# Editing a minibinder against Kocuria turfanensis serine acetyltransferase

The target was serine acetyltransferase from Kocuria turfanensis.

Target sequence: MYVMMLLYRAQHEFQTENSSRGCVAICQIMQNVLVYYPRHIELPFSTVVGVGLRLPHPKNITVNSSARIGTSCTIYHNVTIGALEGDANAAPTIQDDVIIGTGAVVLGPVTIGSGAQVGANAVVTRDVPAGATVIGTNHLLRK

Starting binder: NHNSPLGRKKRKIYRKRLRRLPRQFLRLLLKVGKEIDKVFNRVDRKRKAAGGKDKEKYDREEMRDVGKVVAKHMKELLRIVAQIEEVAHLLQ

In silico complex, binder last:
Amino acid sequence: MYVMMLLYRAQHEFQTENSSRGCVAICQIMQNVLVYYPRHIELPFSTVVGVGLRLPHPKNITVNSSARIGTSCTIYHNVTIGALEGDANAAPTIQDDVIIGTGAVVLGPVTIGSGAQVGANAVVTRDVPAGATVIGTNHLLRK
Amino acid sequence: NHNSPLGRKKRKIYRKRLRRLPRQFLRLLLKVGKEIDKVFNRVDRKRKAAGGKDKEKYDREEMRDVGKVVAKHMKELLRIVAQIEEVAHLLQ
């Protein structure tokens, strides 16, 4: 995963410092070859990501370009961090030391507080207080 | 044994390589990027001379020539990637 983050940060620099179209192109090509096609990870260069991001199982992760991810976070596989449809600027803020469990979906302009844990397969559409744990549970329909 | 004096010495060597190898990779990315810029600039001049005609022809020429530059350097790019991933794995 070291090279994935290196490409992410290099692409960000090349896009924001009036760098060449060619440098952006080769970064995108290498990201497709090394990250997107073999692992299905989408982490746009515009996403703000703090130091220390851990991806224990770097597969099938989608992060909206307007999301923010703090320091020392852990994101498991099959995770979606997305904006609500119709408002691409309404994306989640993940603070520091957050753990996001496998299959979790975090949607909309919510804040996941520092030290929070998002349980496997949880669907999070509301703020999570610092240090809190959100779990996914079955809800049976009446009848 | 990475806790022995020899093991600690090896880890210092790996950390030094992990600082140097990313610079080598970024330097190669920059070199390849500049070669691709030459393709973009050359094809753009052809588009301008054609007055906007034959857009699909020039788009195909551009993609083909970018592909040649990438193919020329891909083996070295992947070799450096493998070296970085190996050293990063050994330091975990």
């Amino acid at each position: 995963m070291y090279v994935m983050m290196l490409l992410y940060r290099a692409q960000h620099e090349f896009q924001t410092e009036n760098s060449s179209r060619g440098c952006v192109a080769i970064c995108q090509i290498m990201q497709n070859v090394l990250v997107y096609y073999p692992r299905h990870i989408e982490l746009p260069f515009s996403t703000v990501v703090g130091v220390g991001l851990r991806l224990p199982h770097p597969k099938n992760i989608t992060v909206n370009s307007s999301a923010r991810i703090g320091t020392s976070c852990t994101i498991y596989h099959n995770v979606t961090i997305g904006a609500l449809e119709g408002d691409a600027n309404a994306a989640p803020t993940i603070q520091d030391d957050v753990i996001i469990g496998t299959g979790a979906v975090v949607l909309g302009p919510v804040t996941i507080g520092s030290g929070a844990q998002v349980g496997a397969n949880a669907v999070v559409t509301r703020d999570v207080p610092a240090g809190a744990t959100v779990i996914g549970t079955n809800h049976l329909l009446r009848k | 044994n990475h806790n022995s004096p020899l093991g600690r010495k090896k880890r210092k060597i790996y950390r030094k390589r992990l600082r140097r190898l990313p610079r080598q990779f970024l330097r190669l990315l920059l070199k390849v990027g500049k070669e691709i810029d030459k393709v973009f600039n050359r094809v753009d001049r052809k588009r301008k001379a054609a007055g906007g005609k034959d857009k699909e022809k020039y788009d195909r020429e551009e993609m083909r020539d970018v592909g040649k530059v990438v193919a020329k350097h891909m083996k070295e790019l992947l070799r450096i990637v493998a070296q970085i991933e190996e050293v990063a794995h050994l330091l975990q």

All structures and binding effects here were computed, and would need experiments to confirm them.

## Step 1: L30A and G33Q

In the binder's first helix, L30 grazed target C23, while G33 lay loosely against target S20, G22, C23 and I26. Given these edits, the model expected diminished binding. Q33 hydrogen-bonded to target S20 and met G22 and C23, but binder D37 lost its bond to the target R21 backbone. Glutamine may have crowded this spot, though L30A could also have been responsible.

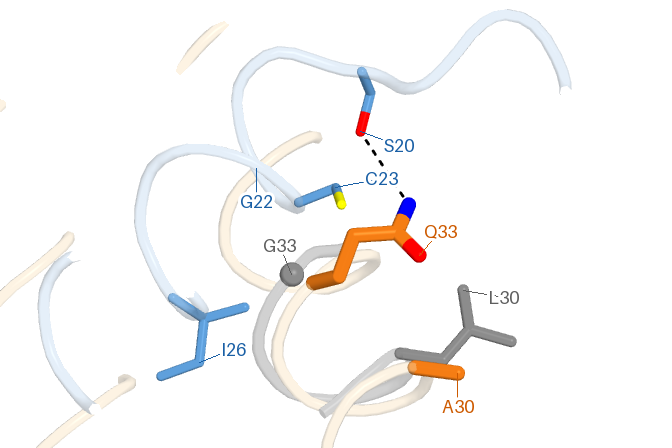
G33Q and L30A near target S20, G22, C23 and I26, with old side chains gray, new ones orange and target residues blue. Here and below, any dashes link polar atoms that lie close in one sampled model; only those that persist from model to model count as bonds in the text.

## Step 2: Y58H and K75P

Neither second-helix residue had a lasting target contact. For this variant, binding probably stayed about the same. The replacements made no contact either, and proline's tendency to disrupt helices brought no evident penalty.

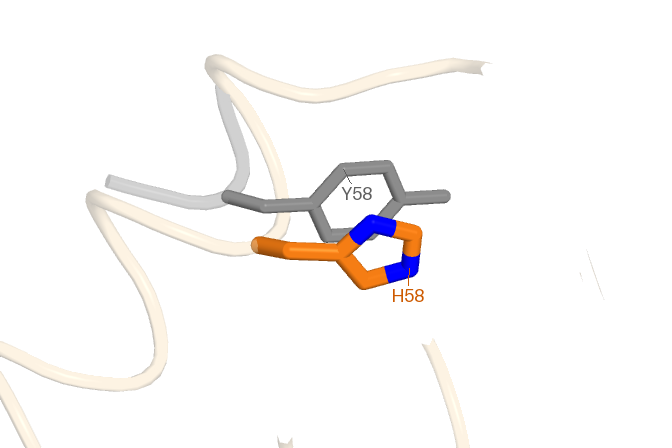
Y58H, with no target residue close enough to draw.

## Step 3: F25M

Binder F25, in the first helix, rested against target V3, L6 and L7. Per the model, F25M left affinity essentially unaltered. Methionine kept only L6, but binder L26 and L30 reached target F14, perhaps compensating.

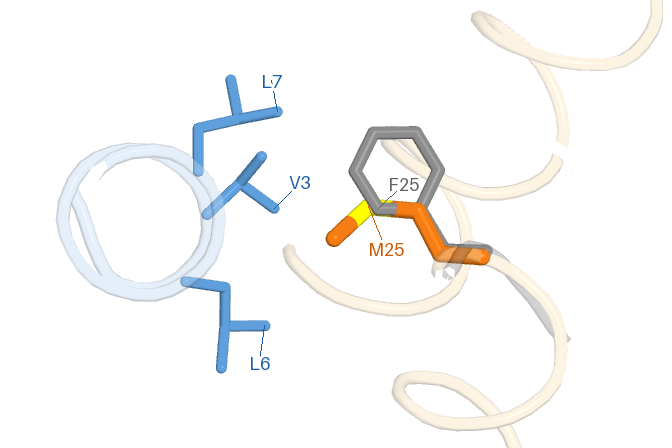
F25M beside target V3, L6 and L7.

## Step 4: F40W and I84F

Binder F40 covered target R21, G22 and A25, and second-helix I84 touched target Y2 and V3. The variant showed poorer predicted binding. Both larger rings kept those partners, and F84 added target L6, but binder D44 lost its salt bridge to target R21. The added bulk may have displaced neighboring contacts.

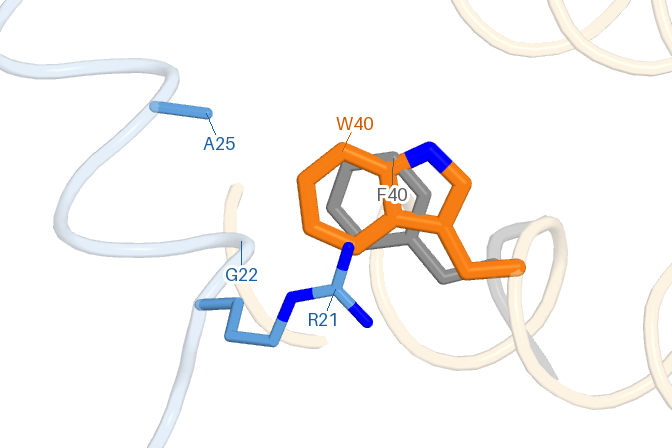
F40W beside target R21, G22 and A25.

## Step 5: D44Y and V70H

Binder D44 formed that salt bridge, and V70 leaned on target I29. Given both edits, the model expected little change in binding. Y44 made no lasting contact, while H70 touched target I26 as well as I29. Either the bridge mattered little or other changes offset its loss.

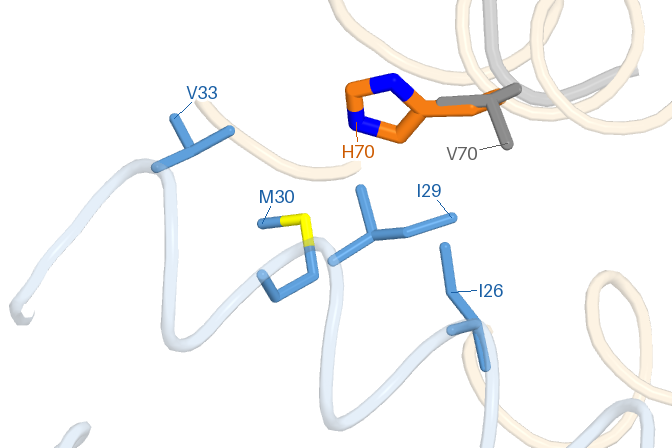
V70H among target I26, I29, M30 and V33.

## Step 6: P22I and L29M

In the first helix, P22 touched target Y2 and L6, and L29 touched target I26. With this pair, binding probably improved, and the variant became the current lead. I22 kept proline's partners, while M29 extended to target C27 and M30. Removing proline may have steadied the helix, or methionine's reach may have helped; the edits were not separated.

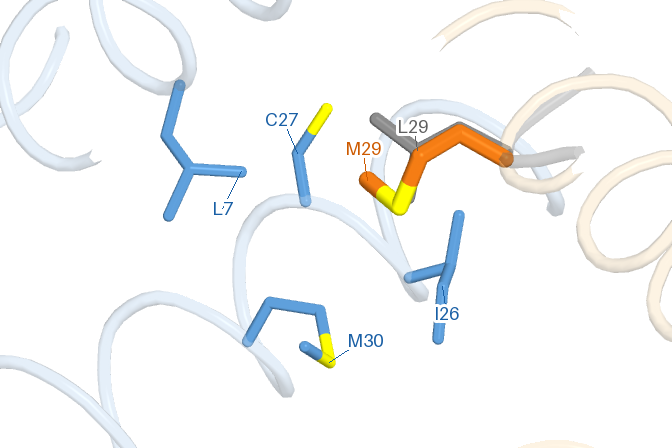
L29M among target L7, I26, C27 and M30.

## Step 7: L6A

The binder's own L6 had no persistent target contact. Per the model, L6A made no real difference to affinity. Alanine also stayed clear, as expected of a position outside the interface.

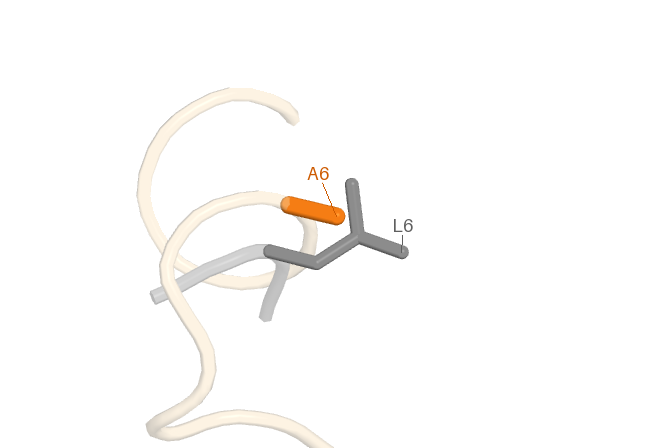
Binder edit L6A, with no target residue near enough to draw.

## Step 8: F25Y and V32T

In the current lead, F25 lay against target L6 and L7, and V32 against target I26. The variant showed better predicted binding and became the current lead, carrying both edits forward. Y25 hydrogen-bonded to target Q11, T32 retained I26, and binder L26 and M29 gained target F14. Tyrosine's hydroxyl, which can pair with a glutamine amide, plausibly anchored the helix, although V32T may have contributed.

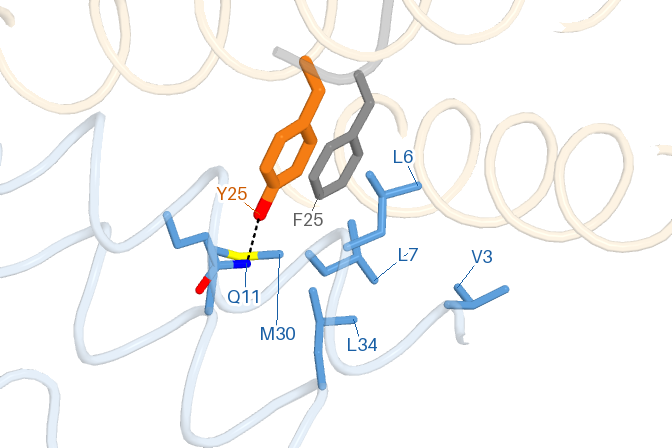
F25Y among target V3, L6, L7, Q11, M30 and L34.

## Step 9: F40L and Q92V

Binder F40 touched target R21 and G22, while terminal Q92 met target M1 and hydrogen-bonded to its backbone. Given these edits, the model expected roughly unaltered binding. L40 kept only R21 and V92 lost contact, suggesting that neither the ring nor the terminal bond was essential.

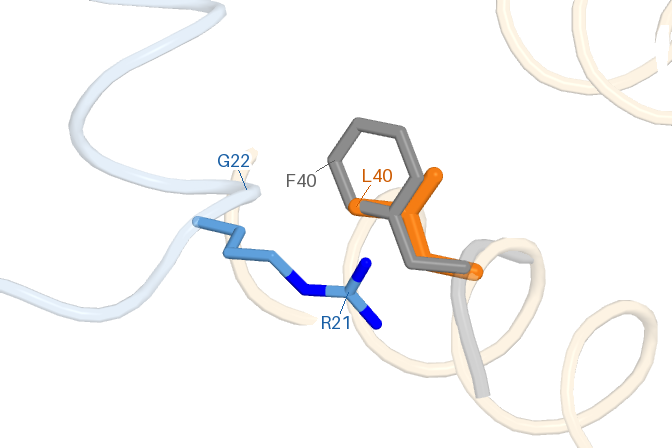
F40L beside target R21 and G22.

## Step 10: L91F and Q92E

At the end of the binder's second helix, L91 brushed target M1, which Q92 also held. For this variant, binding probably persisted much as before. Neither replacement engaged the target, again implying that this end contributed little.

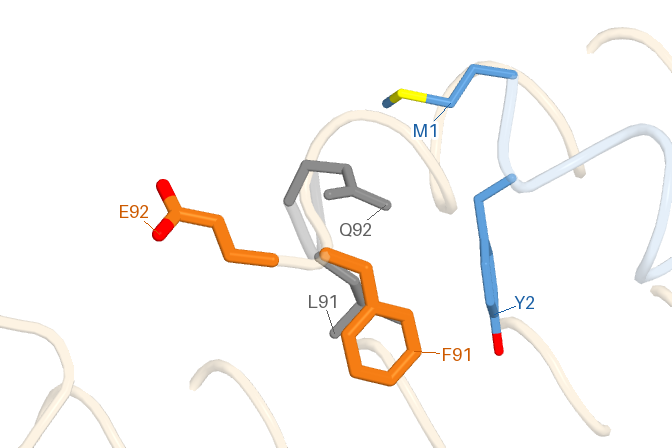
L91F and Q92E near target M1 and Y2.

## Step 11: M29L

Binder M29 spanned target F14, I26, C27 and M30. Per the model, restoring leucine boosted affinity, and this became the current lead. L29 touched only F14 and I26, but binder Y25 and V81 gained target L7. The less flexible leucine may have let its neighbors settle better. This hinted that P22I drove the gain in step 6, though the surroundings had since changed.

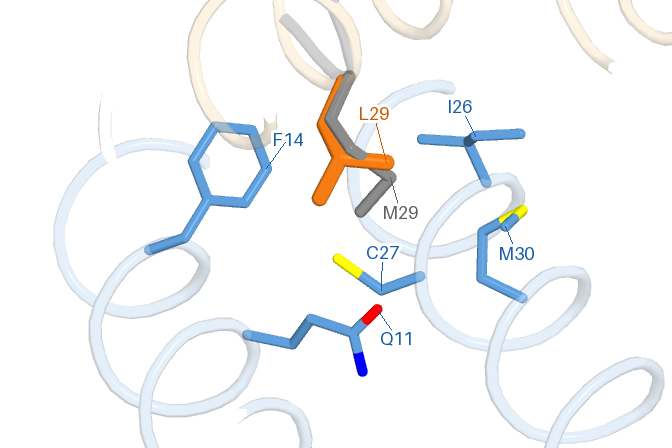
M29L among target Q11, F14, I26, C27 and M30.

## Step 12: D37Q

Binder D37 hydrogen-bonded to target S20 and the G22 backbone. The D37Q variant showed practically unchanged binding in the prediction. Glutamine rested against S20 and bonded to the backbone of R21 and G22, apparently an even trade that needed no negative charge.

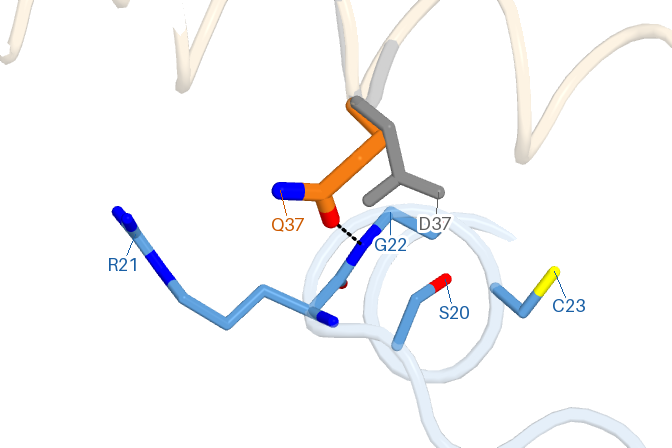
D37Q beside target S20, R21, G22 and C23.

## Step 13: Y25I and N41Q

Binder Y25 contacted target L7 and hydrogen-bonded to Q11, while N41 skimmed target R21. Given these edits, the model expected greatly diminished binding. I25 only grazed target L6, Q41 made no lasting contact, and binder L26 lost target A10 and F14. Without tyrosine's reach and hydroxyl, this stretch of helix probably shifted.

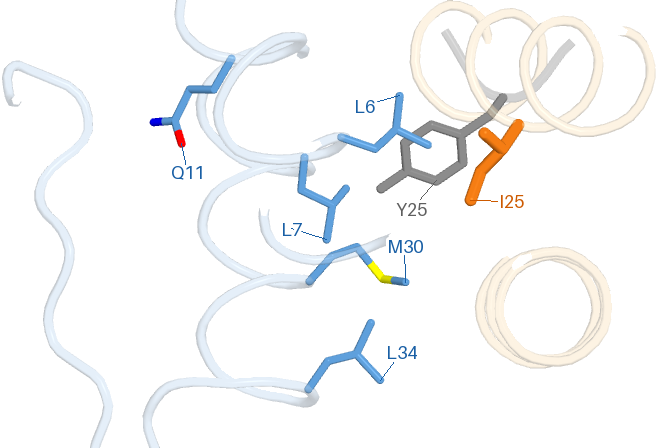
Y25I among target L6, L7, Q11, M30 and L34.

## Step 14: I22Y and L26M

Binder I22 sat against target L6, and L26 against target A10 and F14. For this variant, binding probably deteriorated. M26 preserved both partners, whereas Y22 lost contact. A bulky ring may have fitted position 22 poorly, but a cost from methionine could not be excluded.

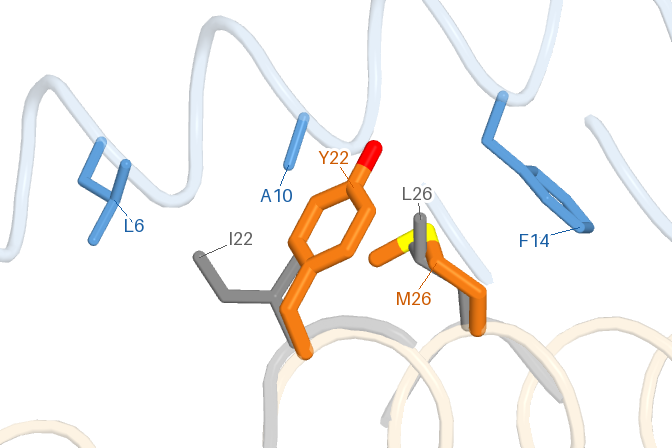
I22Y and L26M near target L6, A10 and F14.

## Step 15: Y25L and I36V

Binder Y25 engaged target L7 and Q11, and I36 touched target G22. Per the model, these edits sharply lowered affinity. V36 kept G22, but L25 hardly reached target L6, and binder L26 again lost A10 and F14. The resemblance to step 13 pointed to losing tyrosine as the likely cause, although both steps included a second edit.

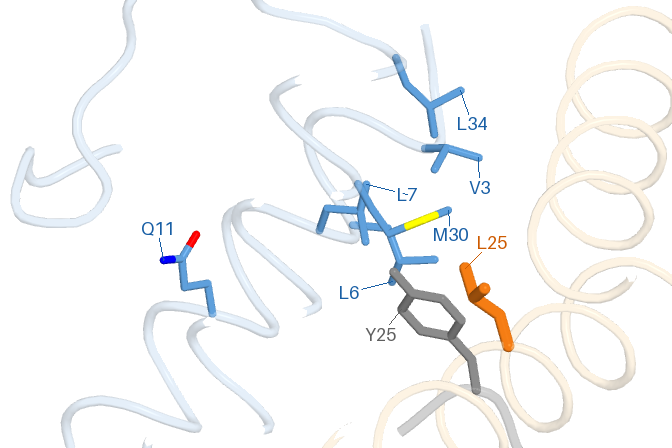
Y25L among target V3, L6, L7, Q11, M30 and L34.

## Step 16: L30Y and Q92L

Binder L30 touched target F14 and N18, while Q92 no longer had a stable partner. The variant showed about the same predicted binding. Y30 kept both contacts and L92 made none, so position 30 seemed to have room for a ring without benefiting from it.

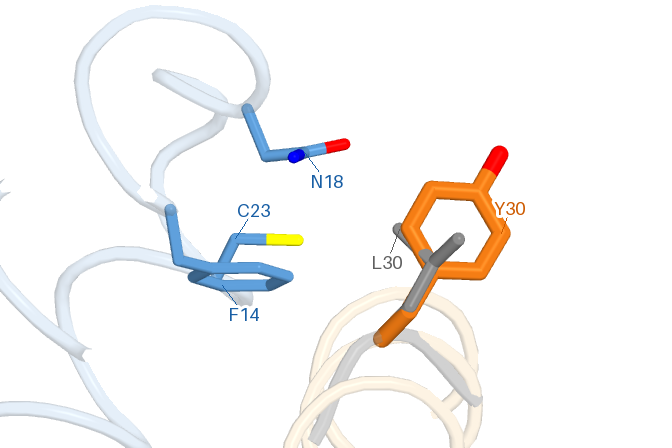
L30Y beside target F14, N18 and C23.

## What this target wants from a binder

The best design came from step 11 and differed from the start by P22I, F25Y and V32T. It was predicted to bind far better, with a confidently modelled interface.

Final binder: NHNSPLGRKKRKIYRKRLRRLIRQYLRLLLKTGKEIDKVFNRVDRKRKAAGGKDKEKYDREEMRDVGKVVAKHMKELLRIVAQIEEVAHLLQ

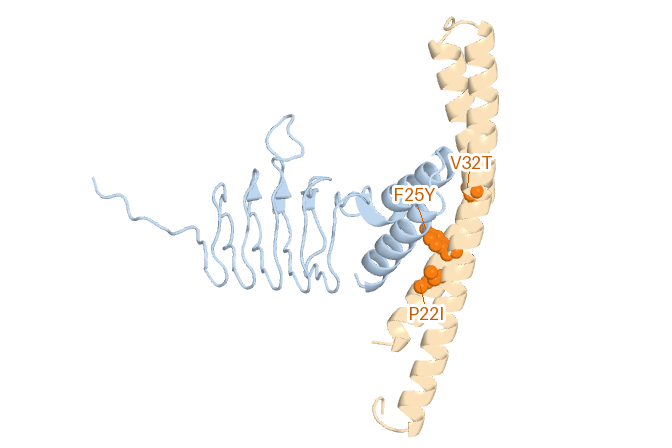
The final complex, with the target pale blue, the binder pale orange and side chains differing from the start as orange spheres.

The predictions favored a largely hydrophobic first helix with tyrosine at binder position 25, reaching target L7 and Q11. Around it, they favored I22 against target L6, L26 against A10 and F14, and leucine over methionine at 29, against F14 and I26. Binder T32 also met target I26, though its own benefit was never isolated. The second helix supplied nonpolar cover, with V70 on target I29, M74 and L77 on M30, and V81 on L7 and L34.

Near target S20 to G22, either aspartate or glutamine served as a hydrogen-bonding partner at binder position 37. Position 40 tolerated leucine, and the binder's C-terminus appeared to matter little.

Above all, the predictions argued against replacing Y25 with isoleucine or leucine. They also disfavored the pairs L30A/G33Q, F40W/I84F and I22Y/L26M, each of which added bulk at the interface. A side chain that touched more of the target did not reliably improve predicted binding.